Nanobody mutations against a Novosphingobium monooxygenase

The target is the antibiotic biosynthesis monooxygenase from Novosphingobium: MLLVIGHLRFPAGARAGVLAALAEITRETRAEPGCLFYDFAEDVLEPDCFRVSEGWRDAEALRGHWASAHMDRFRAAREALGMSERVVTLYETAGPTEI

The starting nanobody, numbered sequentially like the target, is: QVQLVESGGGLVQAEGSLRLSCLVSGDDIFYAGMGWYRQAPGKQREFVARIVGSDKTEYADSVRGRFTISKDNSKKTLYLQMGSLQPEDTAVYYCRLVSINEYWGQGTQVTVSS

Folding the sequences together gives this model.
């Protein structure tokens, strides 16, 4: 199981367009084979910061996501919306432990 | 850190051929796709060709049948064989690699004279 954790930043004036783009990529990504979860959330203290959490069954599933047509559209949308920062980290895990 | 270095560009007559190379260096072994894009003066960067996964190739309609993308994993090199070149193919050609990050090379100029 692979995790991708991070955040994106955008100009405050782009918020409506950002929310629309995030909703679109979220809907399309959640339908992908091997997507376990895919979530964006606004940071409670920083309204221009959008946090992402992704879970992927294996490396092949994550590669399929990165090479997808909807990811290409999302990359173009991020640039057009003036994304100022993207920090993401990949974690390899043995999988979840239920508590 | 991944770095991409393109080579093989230059000046060529219409109907000529060129082979572009893109050397991939760095420790990122988790690649999703590799491809070529181009940008003519005053235009947006546009898709040319890509390899997705191990062997799926895709081409822009404008180059299908004239260009061939390939890779050599042992040399960490992506190739673009360009045939039947036309003046409209004149552009800076960029290598792109997609993983957790998106990487671009510096570009190599291709100029097709009539």
């Amino acid at each position: 199981m692979l995790l991708v954790i991070g955040h994106l930043r955008f100009p405050a004036g782009a918020r409506a367009g950002v929310l629309a783009a995030l909703a679109e990529i979220t809907r399309e990504t959640r339908a992908e084979p091997g997507c376990l979860f895919y979530d964006f959330a606004e940071d409670v203290l920083e309204p221009d910061c959008f946090r992402v959490s992704e879970g992927w069954r294996d490396a092949e599933a994550l590669r399929g996501h990165w090479a997808s047509a909807h990811m290409d559209r999302f990359r173009a949308a991020r640039e057009a919306l003036g994304m100022s920062e993207r920090v993401v980290t990949l974690y390899e895990t043995a999988g979840p432990t239920e508590i | 850190q991944v770095q991409l270095v393109e080579s093989g560009g230059g000046l060529v007559q219409a109907e000529g051929s060129l082979r572009l190379s893109c050397l991939v260096s760095g420790d990122d072994i988790f690649y999703a796709g590799m491809g070529w894009y181009r940008q003519a003066p005053g235009k947006q960067r546009e898709f040319v060709a890509r390899i997705v996964g191990s062997d799926k190739t895709e081409y822009a309609d404008s180059v299908r049948g004239r260009f061939t993308i390939s890779k050599d994993n042992s040399k960490k090199t992506l190739y673009l064989q360009m045939g039947s070149l036309q003046p409209e193919d004149t552009a800076v050609y960029y290598c792109r690699l997609v993983s957790i990050n998106e990487y671009w090379g510096q570009g190599t100029q291709v100029t097709v004279s009539s």

Every structure and effect described here comes from computation, not measurement.

1. Does the F30T, R50E variant gain or lose affinity compared with the starting nanobody? It is predicted to lose affinity. The mutations remove an aromatic ring from CDR1 and reverse a charge in CDR2. Neither design docks reliably, so contacts cannot explain the loss. The start remains the template.

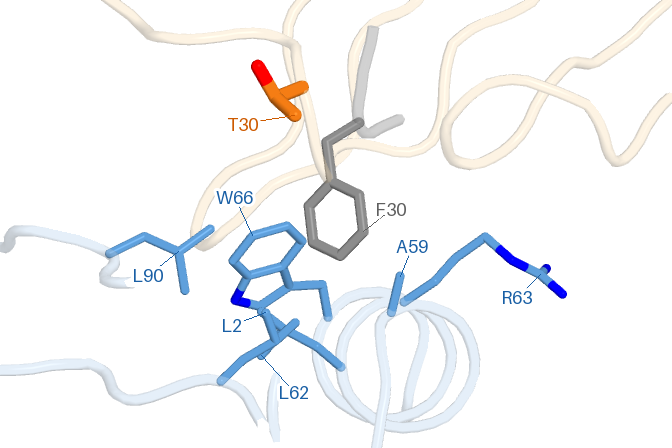
F30T near the target's Arg63 and Trp66, with the old side chain gray, the new one orange and target residues blue. Throughout, dashed lines are the polar contacts of just the one model drawn; a bond that most other predictions lack is treated as absent in the text.

2. Could N101D weaken the interaction? Yes, the prediction is that it does. An amide in CDR3 becomes a negatively charged carboxylate, but with the binding position still uncertain, no partner can be assigned to either. The template stays.

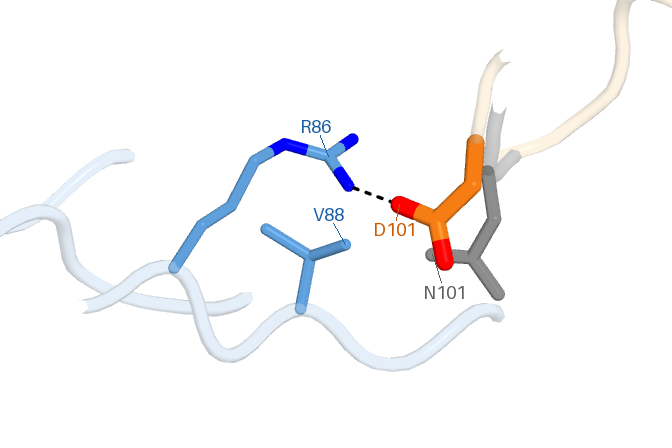
N101D beside the target's Arg86 and Val88.

3. Do A32W, R96W, V98H and I100V together hurt binding? Yes, they hurt predicted binding. Adding bulky rings to CDR1 and CDR3 yields no dependable complex, and the four effects cannot be separated. All are dropped.

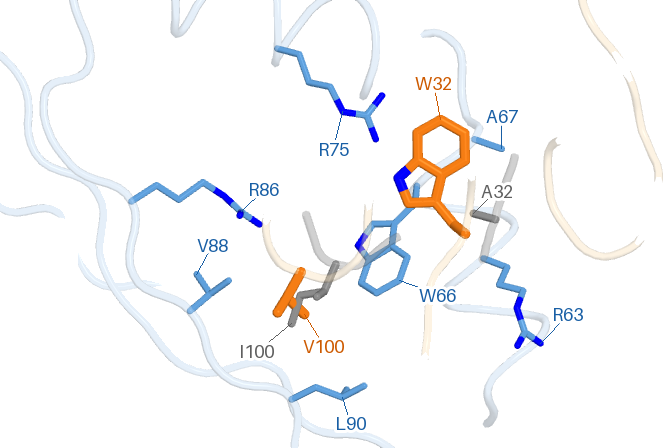
I100V and A32W with the target's Arg63, Trp66 and Val88.

4. Does G33V weaken the interaction? No, the modelled interaction tightens greatly, and a well-defined complex appears. Where glycine offered no side chain, Val33 in CDR1 rests against the target's helical Arg63 and Ala67. Its branched hydrocarbon probably suits alanine's methyl group and arginine's nonpolar stem, and may also steady the loop. This variant becomes the template.

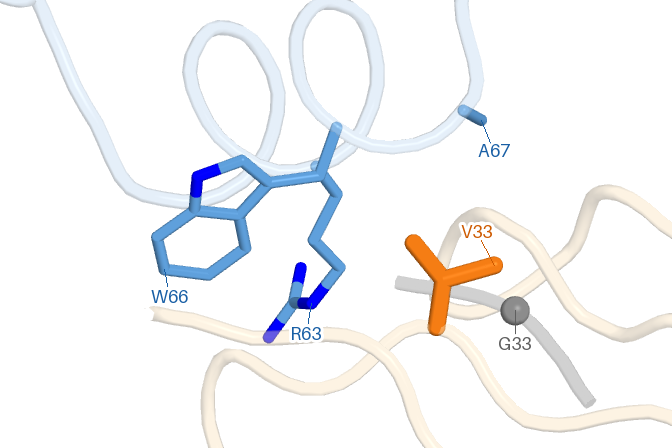
G33V with the target's Arg63, Trp66 and Ala67.

5. Consider V33A with I100P: does the pair raise, lower or preserve binding? It lowers predicted binding. Ala33 still reaches the target's Arg63 but loses Ala67. In CDR3, Pro100 gives up isoleucine's packing on the target's strand residues Val4, Val88 and Leu90, and its backbone hydrogen bond moves from Arg86 to Arg75. The binder's Ser99 also loses its backbone bond to the target's Trp66. New CDR2 contacts apparently do not compensate, so the template stays.

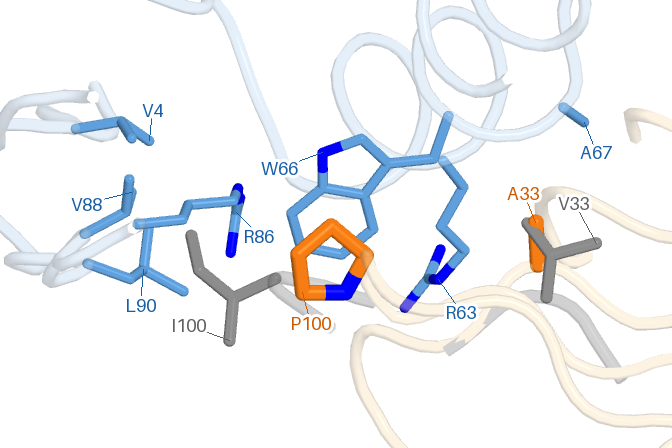
I100P and V33A with the target's Val4, Ala67, Val88 and Leu90.

6. What is the verdict on Y31R, V33G, V98T and I100L? The set is predicted to be strongly detrimental and is discarded. No reliable complex remains. In the template, Tyr31 lies against the target's Trp66 and Leu90 and hydrogen-bonds to Glu92, while Val98 also touches Trp66. Undoing round 4 is a plausible cause, though it is not isolated.

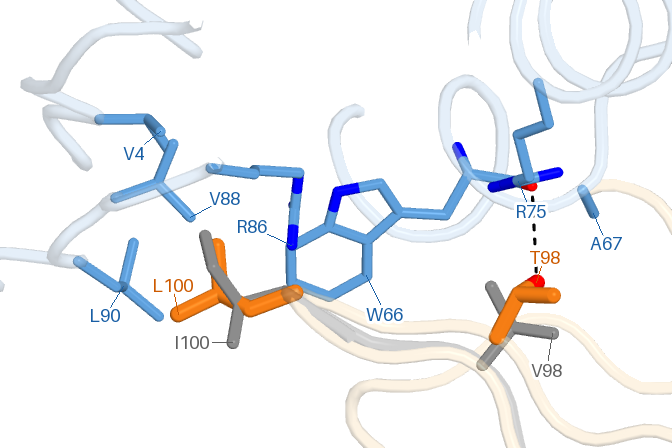
I100L and V98T with the target's Trp66, Val88 and Leu90.

7. Does the S99D, I100L variant gain or lose affinity? It gains predicted affinity and becomes the template. Asp99 keeps serine's packing and backbone hydrogen bond with the target's Trp66. Leu100 retains isoleucine's contacts with the target's Val4, Trp66, Val88, Leu90 and Arg86, and adds Thr89. Branching farther from the backbone may fit this largely nonpolar patch better, although either mutation could contribute.

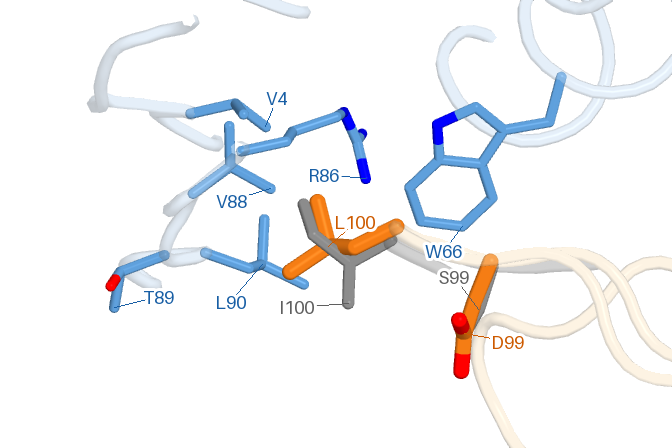
I100L and S99D with the target's Trp66, Val88, Thr89 and Leu90.

8. Could Y31F, S54T, R96K and L100I weaken the interaction? Yes, sharply in the prediction, which no longer settles on a binding position. Phe31 lacks the hydroxyl available for bonding to the target's Glu92. The other mutations alter Ser54, whose backbone bonds to the target's Glu60; Arg96, which forms a salt bridge with the target's Asp72; and the well-packed Leu100. Conservative changes may add up, and none is kept.

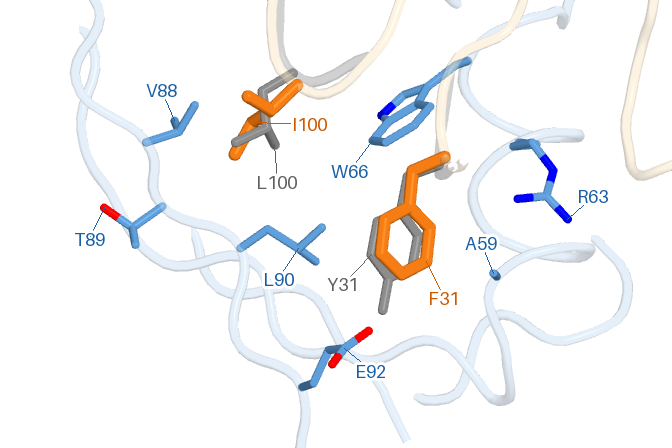
L100I and Y31F with the target's Trp66, Leu90 and Glu92.

9. Do Y31L, V33G, L100I and N101Y hurt binding? Yes, predicted binding suffers badly and docking becomes unreliable. Besides reshaping positions 31 and 100, the set removes Val33's packing and the amide of Asn101, which hydrogen-bonds to the target's Arg86. Glycine at 33 is again a suspect. The template stays.

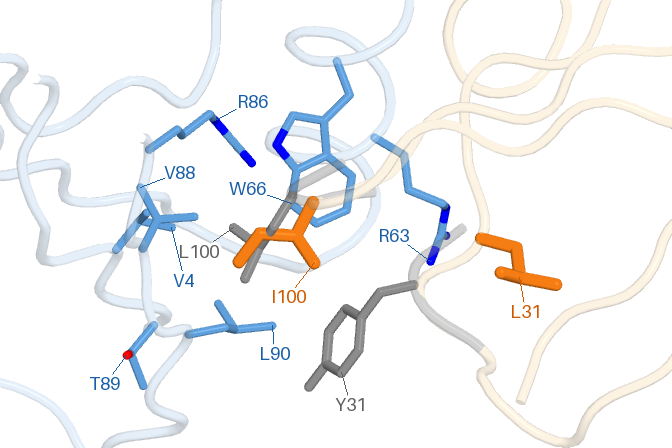
L100I and Y31L with the target's Trp66, Arg86 and Leu90.

10. Does V33T weaken the interaction? Yes, the modelled interaction weakens greatly, so valine stays. Threonine has nearly the same shape, with a hydroxyl replacing a methyl. It still touches the target's Ala67, but trades packing on Arg63 for a hydrogen bond to that residue's backbone. The binder's Arg50 also loses its bond to the target's Ala67 backbone. This spot appears to value nonpolar contact above an added hydrogen bond.

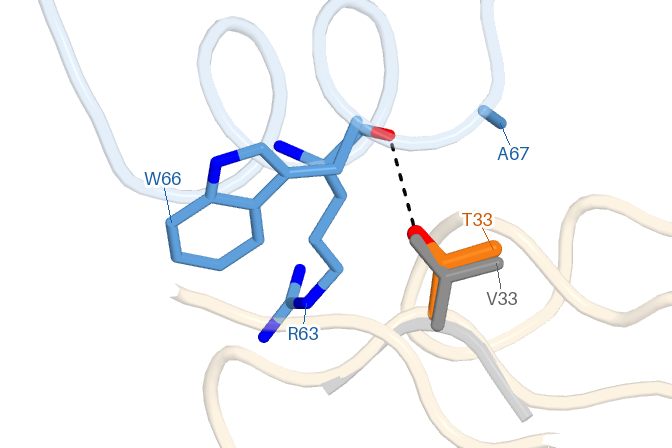
V33T with the target's Arg63, Trp66 and Ala67.

11. Consider F30W: does it raise, lower or preserve binding? It lowers predicted binding and is dropped. The backbone of Phe30 hydrogen-bonds to the target's Arg63, whereas Trp30 only grazes Arg63 and Glu92. The binder's Val52 gains a backbone bond to the target's Arg63, but the larger ring seems to find little to rest on.

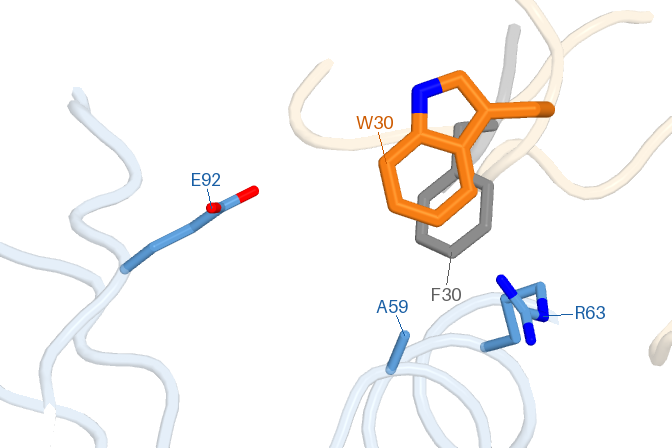
F30W with the target's Ala59, Arg63 and Glu92.

12. What is the verdict on Y31K, G53Y, S54L and L100G? They are predicted to be highly detrimental, leaving no dependable complex. Lys31 puts a charge where a ring packed, and Tyr53 and Leu54 add bulk to CDR2 near the target's Glu60. Gly100 removes the side chain covering the nonpolar strand patch. Any of these could matter, and the template stays.

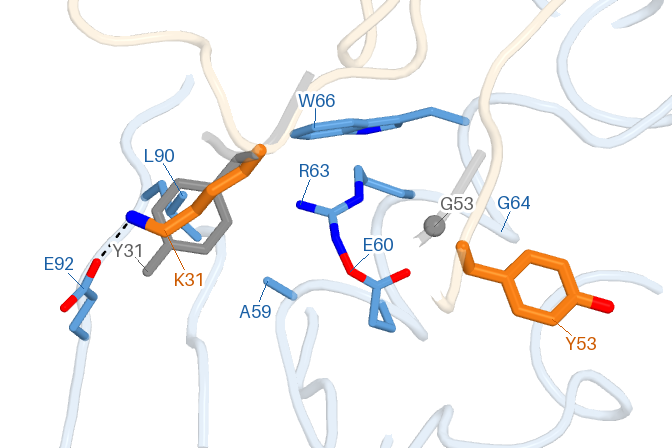
Y31K and G53Y with the target's Glu60, Arg63 and Trp66.

13. Does the F30T, Y31L, V98L, D99N variant gain or lose affinity? It gains predicted affinity and becomes the template. Leu98 keeps valine's contact with the target's Trp66 and extends to Arg75, which the binder's Glu102 now touches too. Asn99 preserves aspartate's contacts, and the binder's Val52 gains a backbone bond to the target's Arg63. Thr30 and Leu31, however, only brush the target, giving up hydrogen bonds to Arg63 and Glu92. Better CDR3 packing may outweigh those losses, but no mutation can be credited alone.

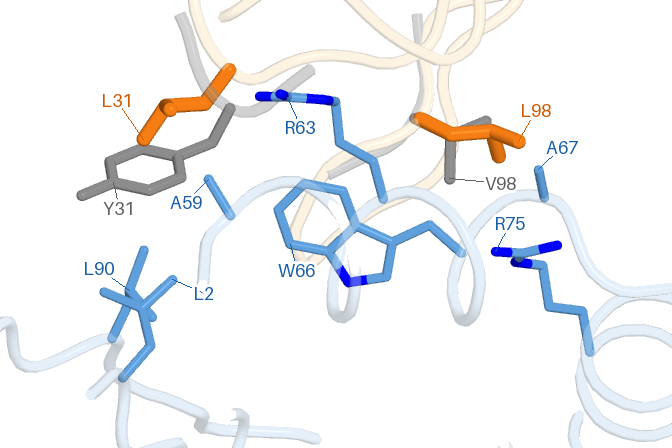
Y31L and V98L with the target's Arg63, Trp66 and Arg75.

14. Could G53E with L98R weaken the interaction? Yes, a large loss is predicted, with no reliable docking. In the template's arrangement, Glu53 would sit near the target's Glu60, and Arg98 would replace a leucine lying against the target's Trp66 and Arg75. Like charges could repel at either site. Neither mutation is kept.

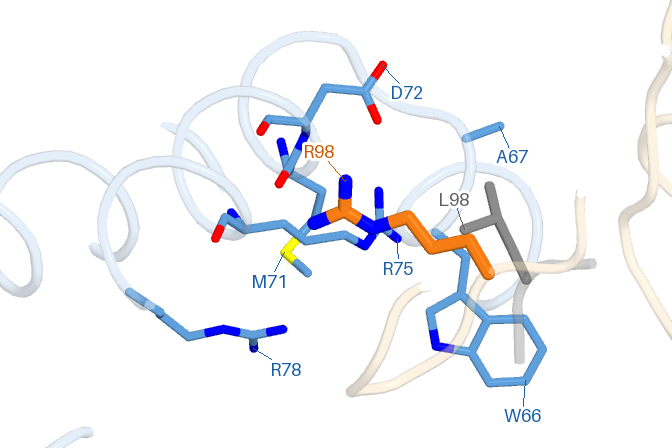
L98R laid onto the template's pose, with the target's Trp66, Asp72 and Arg75.

15. Do G53S and N99S hurt binding? No, predicted binding is essentially unchanged, and the template stays. Ser53, like glycine, only skims the target's Glu60 and Arg63. Ser99 packs against the target's Trp66 and bonds to it as asparagine does. That hydrogen bond uses the binder's backbone, which probably explains the tolerance.

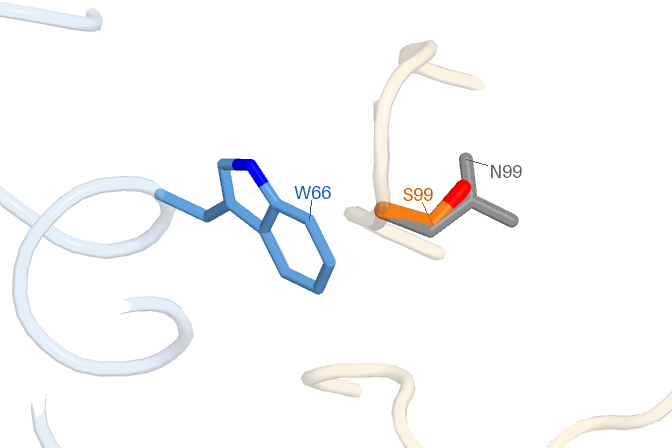
N99S beside the target's Trp66.

16. Do T30Q, L31I, G53E and L98I weaken the interaction? Yes, the modelled interaction is much weaker, and the set is dropped. Gln30 gains a backbone bond to the target's Arg63, Ile31 packs against Ala59 and Trp66, and Ile98 keeps leucine's partners. But Glu53 presses against the target's Glu60, and the binder's Arg50 loses its bond to the target's Ala67. Repulsion at 53 would fit round 14 too, though neither round isolates it.

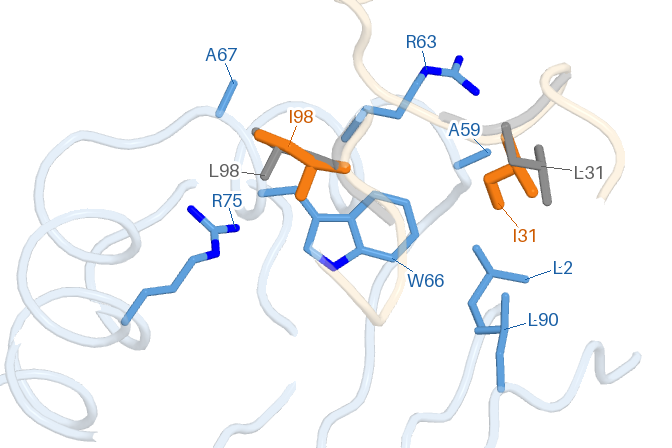
L31I and L98I with the target's Ala59, Trp66 and Arg75.

17. Consider R50L, L98S, N101G and E102N: do they raise, lower or preserve binding? They lower predicted binding steeply, and the complex becomes uncertain. The set removes the side chains of Arg50 and Asn101, which hydrogen-bond to the target's Ala67 and Arg86 respectively. It also shortens both Leu98 and Glu102, which lie against the target's Arg75. The losses probably accumulate, and the template stays.

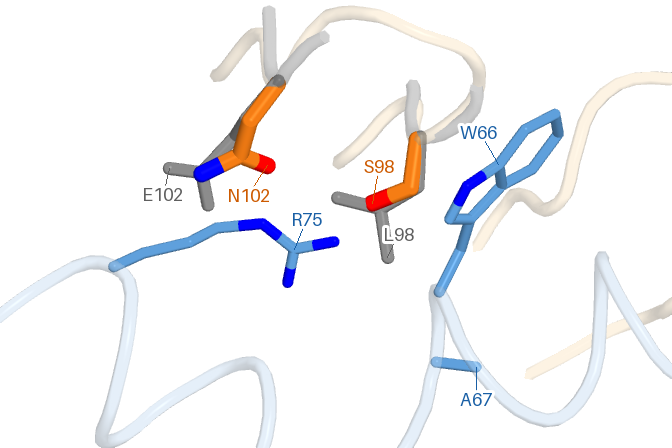
L98S and E102N with the target's Trp66, Ala67 and Arg75.

18. What is the verdict on T30E with V33G? The pair is predicted to be very detrimental and is discarded. Thr30 has little contact to lose, whereas Val33 packs against the target's Arg63 and Ala67. Like every design with Gly33, this one fails to dock reliably, which points to the missing valine without clearing Glu30.

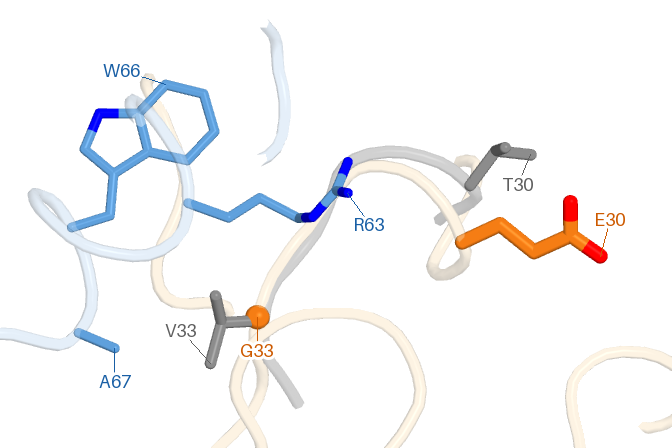
V33G and T30E with the target's Arg63, Trp66 and Ala67.

The best design comes from round 13, carries F30T, Y31L, G33V, V98L, S99N and I100L, and is predicted to bind far better than the start: QVQLVESGGGLVQAEGSLRLSCLVSGDDITLAVMGWYRQAPGKQREFVARIVGSDKTEYADSVRGRFTISKDNSKKTLYLQMGSLQPEDTAVYYCRLLNLNEYWGQGTQVTVSS

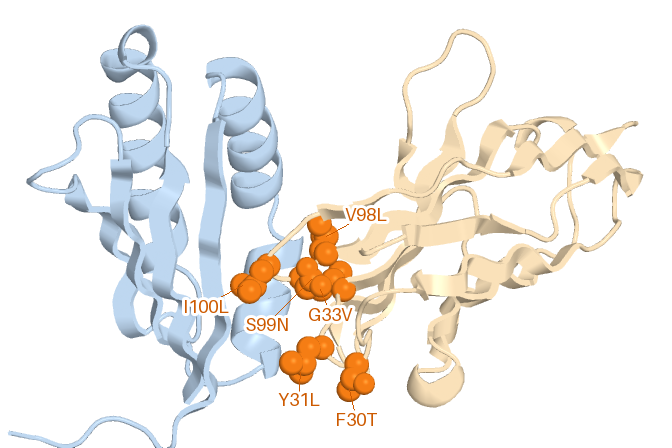
The final complex, with the target pale blue, the binder pale orange and side chains that differ from the start as orange spheres.

For this target, the predictions favor nonpolar packing along its helices and neighboring strands. The clearest preference is valine at binder position 33, against the target's Arg63 and Ala67. With less direct evidence, they favor leucine at 98, against the target's Trp66 and Arg75, and at 100, over its Val4, Trp66, Val88, Thr89 and Leu90. Position 99 bonds through its backbone and accommodates serine, aspartate or asparagine.

The best model also keeps the binder's Arg50 and Val52 hydrogen-bonded to the target's Ala67 and Arg63, the binder's Arg96 paired with the target's Asp72, and the binder's Asn101 bonded to the target's Arg86. The predictions argue against glycine or threonine at binder position 33 and tryptophan at 30. From combined mutations only, they also discourage glutamate at 53, arginine or serine at 98, and proline or glycine at 100.